Mutating an antibody Fv against an ANR family transcriptional regulator

Target, an ANR family transcriptional regulator: MRLTYKTYAESAVKAEKKGHYLEAAKNWADAKRHTAVQKNIEYCQHRIDFCERHHFRLKSMSQEQTNETFR

Starting Fv, each chain numbered sequentially: VH: QVQLVQSGAEVKKPGASVKVSCKGSGYTLEDDFIHWVRQAPGQRLEWIGEISDGFDFTRYNQKFKGRVTLTVDISASTAYMELSSLRSEDTAVYYCARSELYSFAFKIWGQGTLVTVSS VL: DVVMTQSPLSLPVTPGEPASISCRSSQSLQTFSGKNYLNWYLQKPGQSPQLLIYGGSKLASGVPDRFSGSGSGTDFTLKISRVEAEDVGVYYCMQDLRYPDTFGQGTKVEIK

Backbone model:
């Protein structure tokens, strides 16, 4: 199957919805490489940045929240 | 022009609560995060928490566990920070700030609200 | 919490001279894509903080290009190529990668 911008972008969105932010960032990076449309390139870059940052923020927070949310 | 205008200074007794407002103009709160930061006299800036209504997302610095509540009234374009069980060490200037969508840095800051906690 | 350490804490300067402020973090602020989550703010006397630099080195809109940021990972530097009287105030580095967001102690820049 040929993979396109749409295929990678849809995979990235699915990964974001599952909370798999590193996987999402990888798929947004692949989507970015499969488009020449400047708006798409900029959008993908913003999603890459969000997903990577969110991964680190959730990782640092989830240890503390996991302890509290079991109550 | 984008602005954040905060409510006026407050004087409170220990054990009381304070609710500071942060009204935005020239933008919508839906897609951005509002952060709250405080600065006690002569001290460094201290992050309190963040809220986004559009992402249904609120996170707090655990230092304030159970004492701080962040809310947003989208129809009034206003964010609120409520801090309860006040202590003298909570005396500080409280700032709201809006992070930029793509840089995440705090580009727009409110003017600050002095909260004084004294017996 | 990520500890942010600034040096020096006090920096008297002569107008027209360069200035340099160091910031070190206790954990890396660099993500897998190479992006750094380190910001610089200036708080002028009696004012709210204002953003100078974001992403380690990117100049915020409206900020004079005499300000520059460099570094990566755990070591970052803010430079002012030629200090002006309006540059006095307290400079803070800040990380926004890991919860909670944290600031350095501040560096007070003042005219000699």
């Amino acid at each position: 199957m040929r993979l396109t911008y749409k295929t990678y972008a849809e995979s990235a969105v699915k990964a974001e919805k599952k909370g798999h932010y590193l996987e999402a960032a990888k798929n947004w990076a692949d989507a970015k490489r499969h488009t020449a449309v400047q708006k798409n390139i900029e959008y993908c870059q913003h999603r890459i940045d969000f997903c990577e940052r969110h991964h680190f923020r959730l990782k640092s927070m989830s240890q503390e929240q996991t302890n509290e949310t079991f109550r | 022009q984008v602005q954040l205008v905060q409510s006026g200074a407050e004087v409170k007794k220990p054990g009381a609560s304070v609710k500071v407002s942060c009204k935005g103009s020239g933008y919508t709160l839906e897609d951005d995060f509002i952060h709250w930061v405080r600065q006690a006299p002569g001290q460094r800036l201290e992050w309190i928490g963040e809220i986004s209504d559009g992402f249904d997302f609120t996170r707090y610095n655990q230092k304030f566990k159970g004492r701080v509540t962040l809310t947003v009234d989208i129809s009034a374009s206003t964010a609120y920070m409520e801090l309860s069980s006040l202590r003298s060490e909570d005396t500080a200037v409280y700032y709201c700030a809006r992070s930029e969508l793509y840089s995440f840095a705090f580009k727009i800051w409110g003017q600050g609200t002095l909260v004084t906690v004294s017996s | 919490d990520v500890v942010m350490t600034q040096s020096p804490l006090s920096l008297p300067v002569t107008p027209g001279e360069p200035a340099s402020i160091s910031c070190r973090s206790s954990q890396s602020l660099q993500t897998f894509s190479g992006k750094n989550y380190l910001n610089w703010y200036l708080q002028k006397p009696g004012q709210s903080p204002q953003l100078l630099i974001y992403g380690g080195s990117k100049l915020a809109s409206g900020v004079p290009d005499r300000f520059s940021g460099s570094g990566s990972g755990t070591d970052f530097t803010l430079k002012i190529s030629r200090v002006e009287a309006e540059d006095v105030g307290v400079y803070y580095c800040m990380q926004d990668l890991r919860y909670p967001d944290t600031f350095g102690q501040g560096t007070k820049v003042e005219i000699k």

All structures and binding outcomes here are computed, not measured.

Heavy E50W + heavy F104Y + light T31Y greatly reduces predicted binding relative to the starting design, the first template. There, heavy E50 forms a salt bridge with target R57, heavy F104 lies against target D49, F50 and R53, and light T31 hydrogen-bonds to target E52. The mutant cannot be placed reliably, so lost charge pairing and crowding are only possible causes.

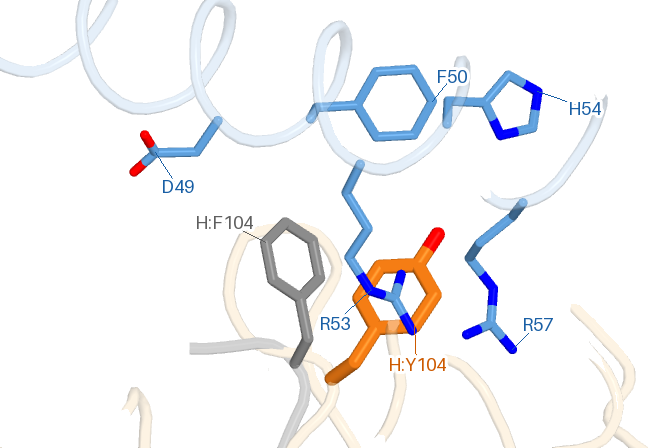
Heavy F104Y overlaid on the template pose, with the old side chain gray, the new one orange, and target residues including D49, F50 and R53 blue. Each close-up shows one of several predicted models, with close polar atoms joined by dashes; some don't hold up in repeat predictions, and the text doesn't count them.

Heavy R59W + heavy F104V + light T31V leaves predicted binding essentially unchanged, and the template stays. In a shifted pose, heavy W59 keeps target M61 and adds Q65, heavy V104 retains only target R53, and light V31 lacks the hydroxyl that bonded to target E52. New packing of heavy F33 and F55 against target F50 may offset the losses.

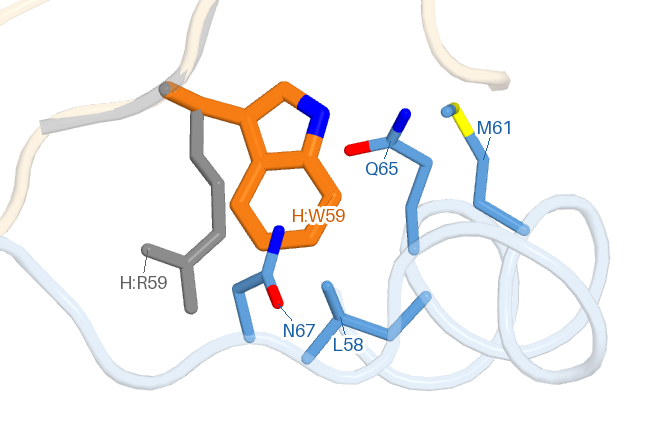
Heavy R59W in the mutant pose, near target M61 and Q65.

With heavy S99E + light F32P, predicted binding is improved. Heavy S99 had no steady partner, whereas the longer, negatively charged glutamate forms a salt bridge with target R53. Light P32 keeps the contact with target F56 but gives up L22. The new charge pair plausibly explains the gain, though neither mutation is tested alone. Both enter the template.

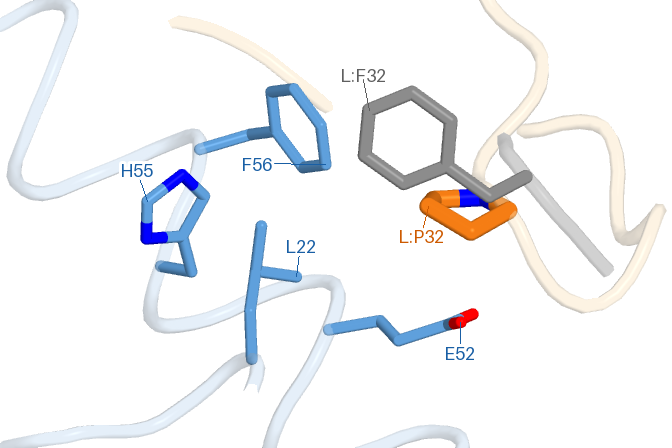
Light F32P beside target L22, E52 and F56.

Heavy F104E + light L97D is a far poorer predicted binder, with no dependable pose. Both original side chains rest against target R53, and light L97 also meets target F56. Carboxylates probably suit this packing badly, especially with target D49 next to heavy position 104.

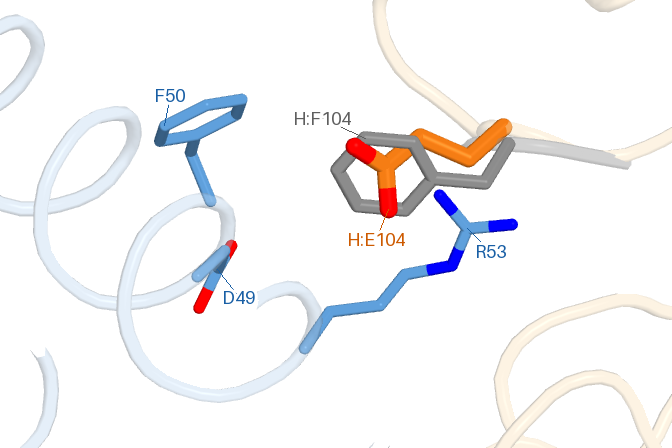
Heavy F104E overlaid on the template pose, near target D49, F50 and R53.

For heavy F57L + light S33T + light Y37Q, predicted binding is much weaker. Heavy L57 picks up target H54, and light T33 preserves the hydrogen bonds to target E52. Light Q37, however, loses the tyrosine's bond to the target D49 backbone and only grazes target R53, which also parts from light L97. Reduced packing around that arginine is a likely cost.

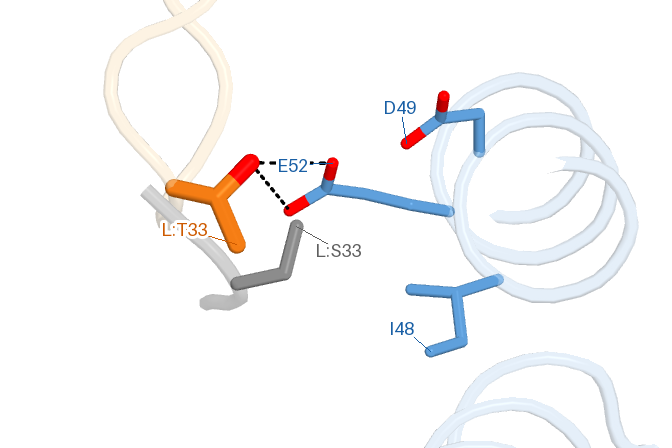
Light S33T beside target I48, D49 and E52.

Heavy F104P + heavy F106L + light P32F reduces predicted binding. The pose moves, and heavy P104 meets target H46 instead of D49 and R53. Neither heavy L106 nor light F32 has a steady partner, and light Y37 loses its bond to target D49. Proline may reshape the heavy CDR3 loop.

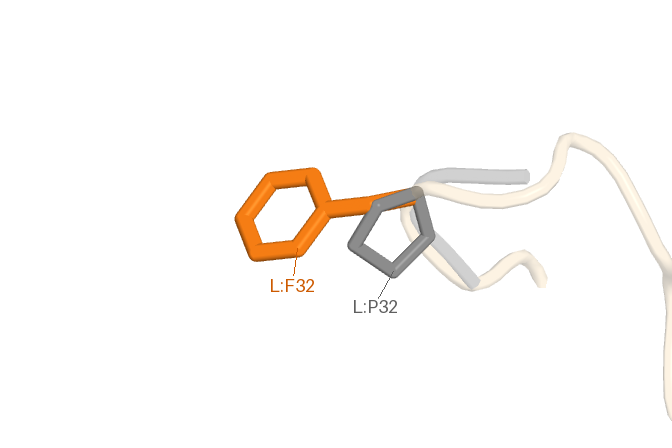
Light P32F in the mutant pose, with no target residue near enough to draw.

Heavy F57Y + light P32F also gives weaker predicted binding. Heavy Y57 hydrogen-bonds to target H54, and light F32 regains target L22 and adds a backbone bond to E52, while light Y99 loses its bond to target R57. These mostly favorable changes do not readily explain the result.

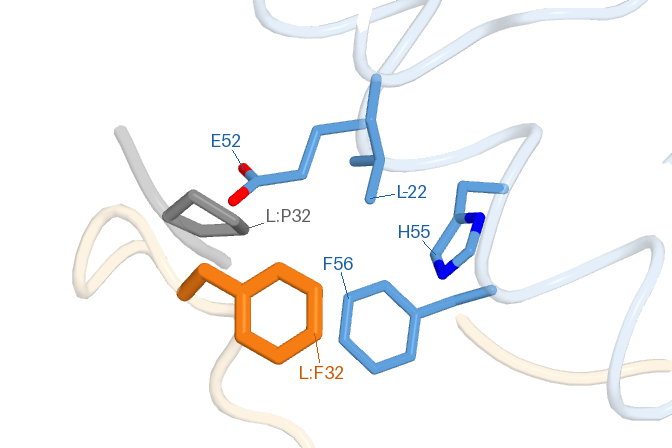
Light P32F beside target L22, E52 and F56.

With heavy F104K + light T31Y + light Y37H, predicted binding is sharply reduced, and no reliable complex emerges. The mutant replaces both large rings flanking target R53, one with a potentially repelling positive charge. It also puts a bulky tyrosine where light T31 bonded to target E52.

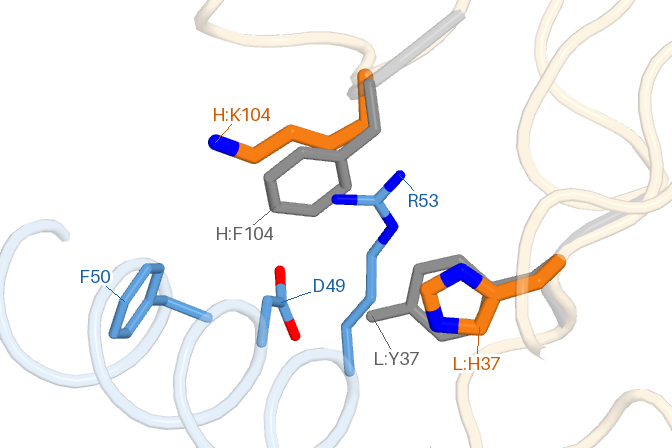
Heavy F104K + light Y37H overlaid on the template pose, near target D49, F50 and R53.

Heavy E99W + heavy Y102Q + light D96Y makes a much poorer predicted binder. In the template, heavy E99 pairs with target R53, heavy Y102 leans on target H46, and light D96 makes backbone hydrogen bonds with target R53 and R57. The mutant's placement is uncertain, but exchanging two acids for large rings near these arginines probably hurts.

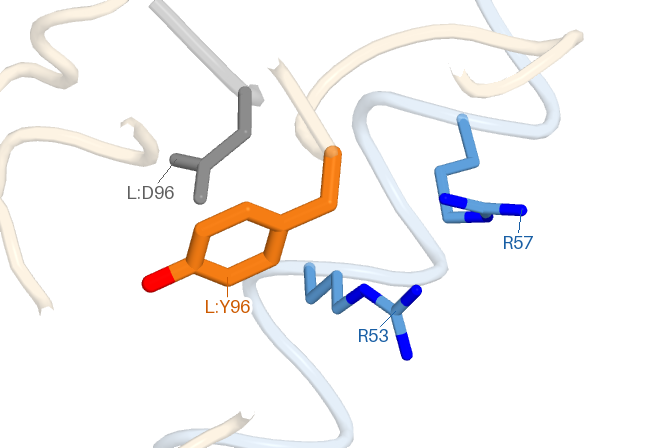
Light D96Y beside target R53 and R57.

Heavy R59L + light Y37Q + light R98Q leaves predicted binding far weaker. Heavy L59 still touches target M61 but cannot keep the arginine's salt bridge to target E68, and light Q98 moves from target S60 to F56. Light Q37 again scarcely reaches target R53, and light T31 loses its bond to target E52. Two large drops with light Y37Q suggest that this position needs a large ring.

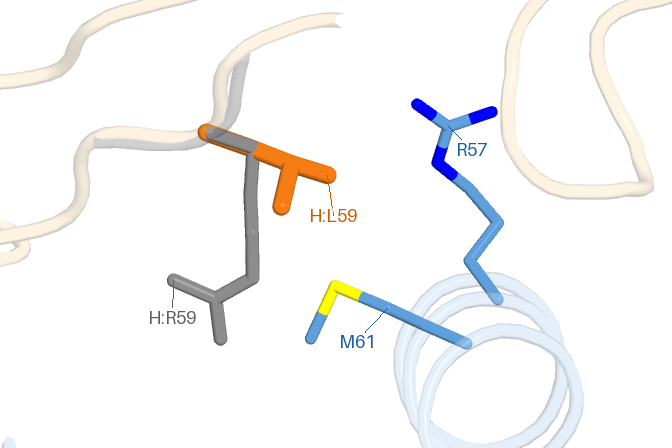
Heavy R59L in the mutant pose, near target R57 and M61.

For heavy Y102F + light P32F + light Y99A, predicted binding is reduced. The pose shifts, with heavy F102 still on target H46 and light F32 against target E52 rather than F56. Light A99 still contacts target R57 and M61, but the hydrogen bonds to target R57 and S60 disappear, which may contribute.

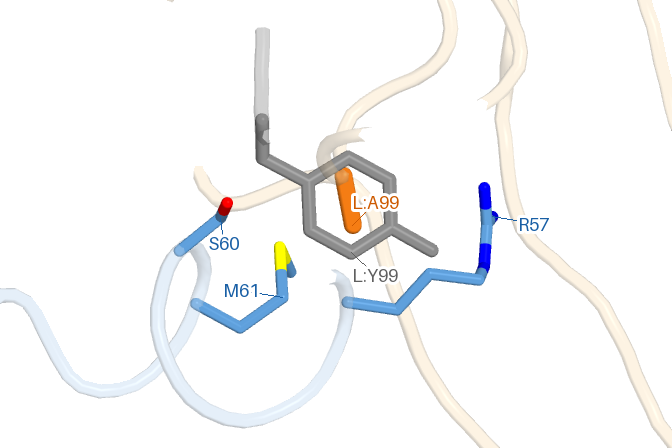
Light Y99A beside target R57, S60 and M61.

Light P32N + light P100D greatly reduces predicted binding and yields no trustworthy pose. Light P32 sat against target F56, while light P100 had no steady contact. Proline restricts the backbone, so replacing both may loosen the binding loops.

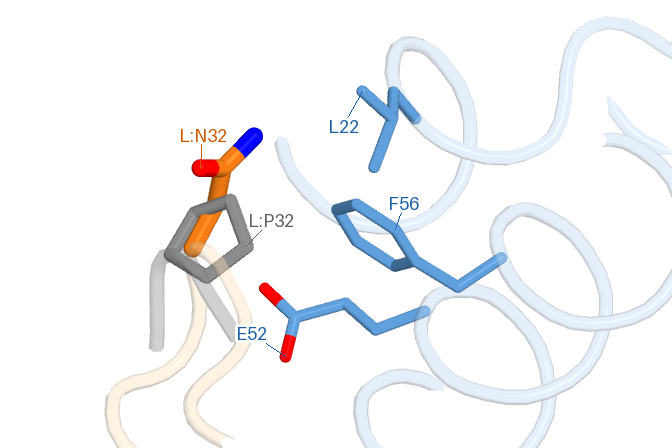
Light P32N overlaid on the template pose, near target L22, E52 and F56.

Light P32N + light Y99R is likewise a far poorer predicted binder. Light N32 leaves target F56 and only brushes E52. Light R99 reaches the backbone of target R57 but brings a positive charge close to that arginine. Repulsion and lost nonpolar contact could both matter.

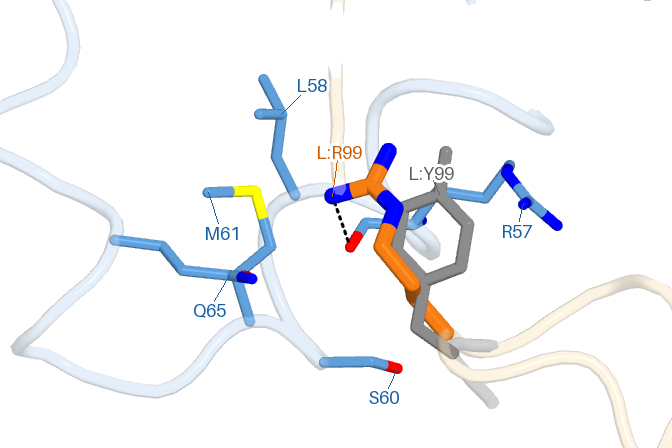
Light Y99R beside target R57, S60 and M61.

With heavy E50Y + heavy F57V + light S33Y, predicted binding is weaker. Heavy Y50 trades the salt bridge with target R57 for a glancing contact, and heavy V57 finds no steady partner. Light Y33 gains packing against target A29 and I48 but loses the serine's side-chain bond to target E52. The added surface apparently does not repay the lost polar contacts.

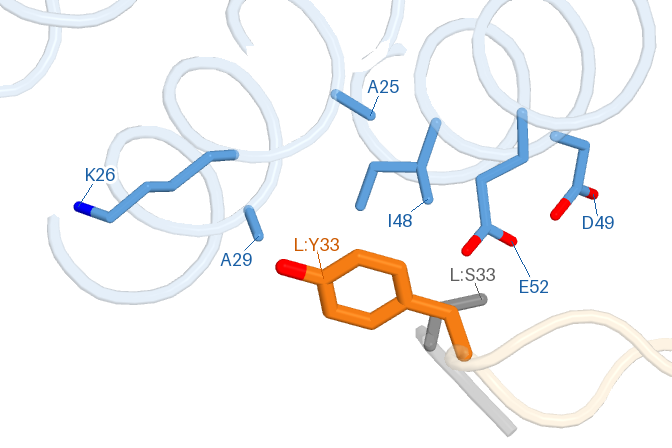
Light S33Y beside target A29, I48 and E52.

Heavy F57Y + light Y37W + light R98Y greatly improves predicted binding and becomes the template. Heavy Y57 settles against target H54, light W37 covers target D49 and R53, and light Y98 adds target F56 to its S60 contact. Heavy L101 and F104 also engage target H46. Broader aromatic packing seems to outweigh the loss of target D49's hydrogen bond with light Y37 and salt bridge with light K35. Heavy F57Y appeared earlier in a poorer mutant, which points toward the light mutations without isolating either.

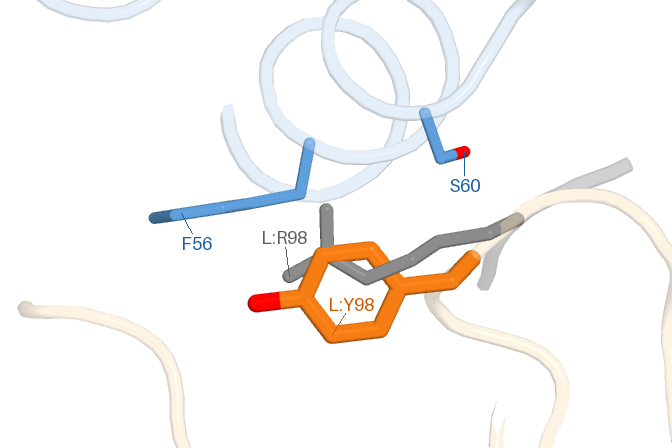
Light R98Y beside target F56 and S60.

Heavy F104P + light P32Y + light Y99L gives much weaker predicted binding than this new template. In a displaced pose, heavy P104 keeps none of the ring's contacts with target H46, D49, F50 and R53. Light Y32 leaves target F56, and light L99 lacks the bonds to target R57 and S60. A new salt bridge from light D101 to target R53 appears insufficient to compensate.

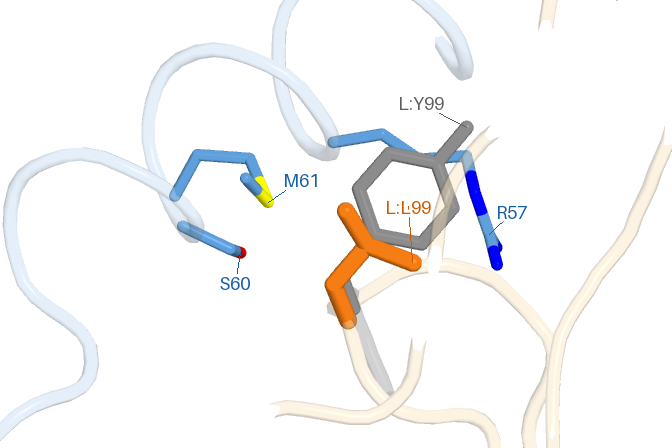
Light Y99L in the mutant pose, near target R57, S60 and M61.

For light T31M + light P32N + light S33Y, predicted binding is heavily reduced. Light M31 stays against target E52 and F56, but light N32 and Y33 make no steady contact, so none of the three hydrogen-bonds to target E52. Losing this anchor may explain why the pose shifts and heavy F104 and light L97 separate from target R53.

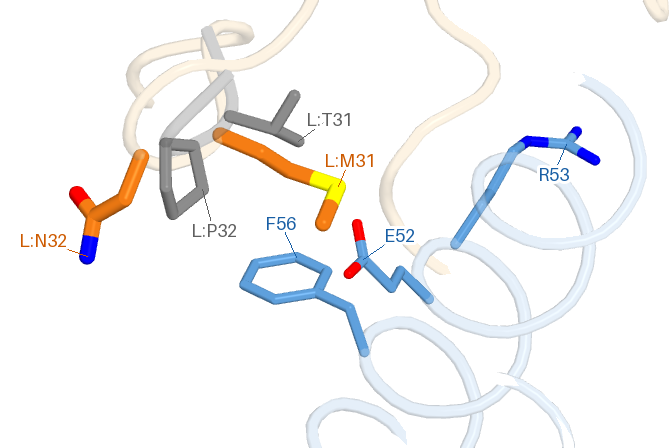
Light T31M + light P32N in the mutant pose, near target E52, R53 and F56.

The best design carries heavy F57Y + heavy S99E + light F32P + light Y37W + light R98Y. Its predicted binding is much stronger than that of the starting Fv, and its interface is modelled with confidence.

Final Fv: VH: QVQLVQSGAEVKKPGASVKVSCKGSGYTLEDDFIHWVRQAPGQRLEWIGEISDGFDYTRYNQKFKGRVTLTVDISASTAYMELSSLRSEDTAVYYCAREELYSFAFKIWGQGTLVTVSS VL: DVVMTQSPLSLPVTPGEPASISCRSSQSLQTPSGKNWLNWYLQKPGQSPQLLIYGGSKLASGVPDRFSGSGSGTDFTLKISRVEAEDVGVYYCMQDLYYPDTFGQGTKVEIK

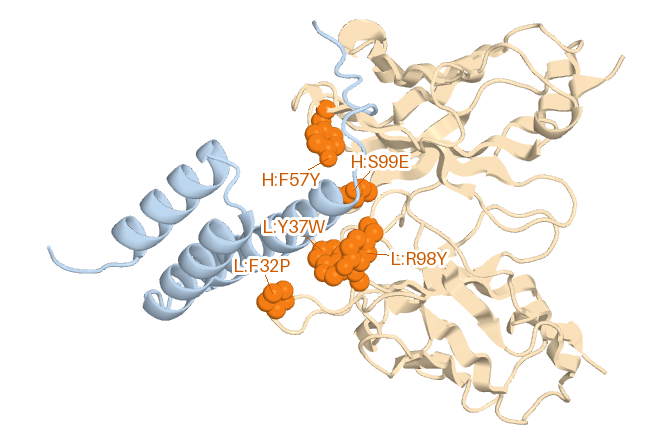
The whole final complex, with the target pale blue, the binder pale orange, and side chains that differ from the start as orange spheres.

The predictions favor a binder that meets the target helix around R53 and R57 with both acids and broad nonpolar side chains. Heavy E99 pairs with target R53, heavy E50 and light D101 pair with target R57, and light D96 adds backbone hydrogen bonds. Heavy F104, light W37 and light L97 pack around target R53. Target E52 is best served by the small hydroxyl residues light T31 and S33, and target F56 by light P32, L97 and Y98. Tyrosines suit heavy 57, heavy 102 and light 99, facing target H54, H46 and the R57 to M61 stretch, respectively.

Because every mutant combines changes, advice on single positions remains inference. The predictions disfavor replacing the acids with bulky rings, putting charge or proline at heavy 104, shrinking light 37, placing arginine at light 99, and stripping the hydrogen bonds to target E52. They favor adding aromatic surface while the salt bridges and packing around the two target arginines stay intact.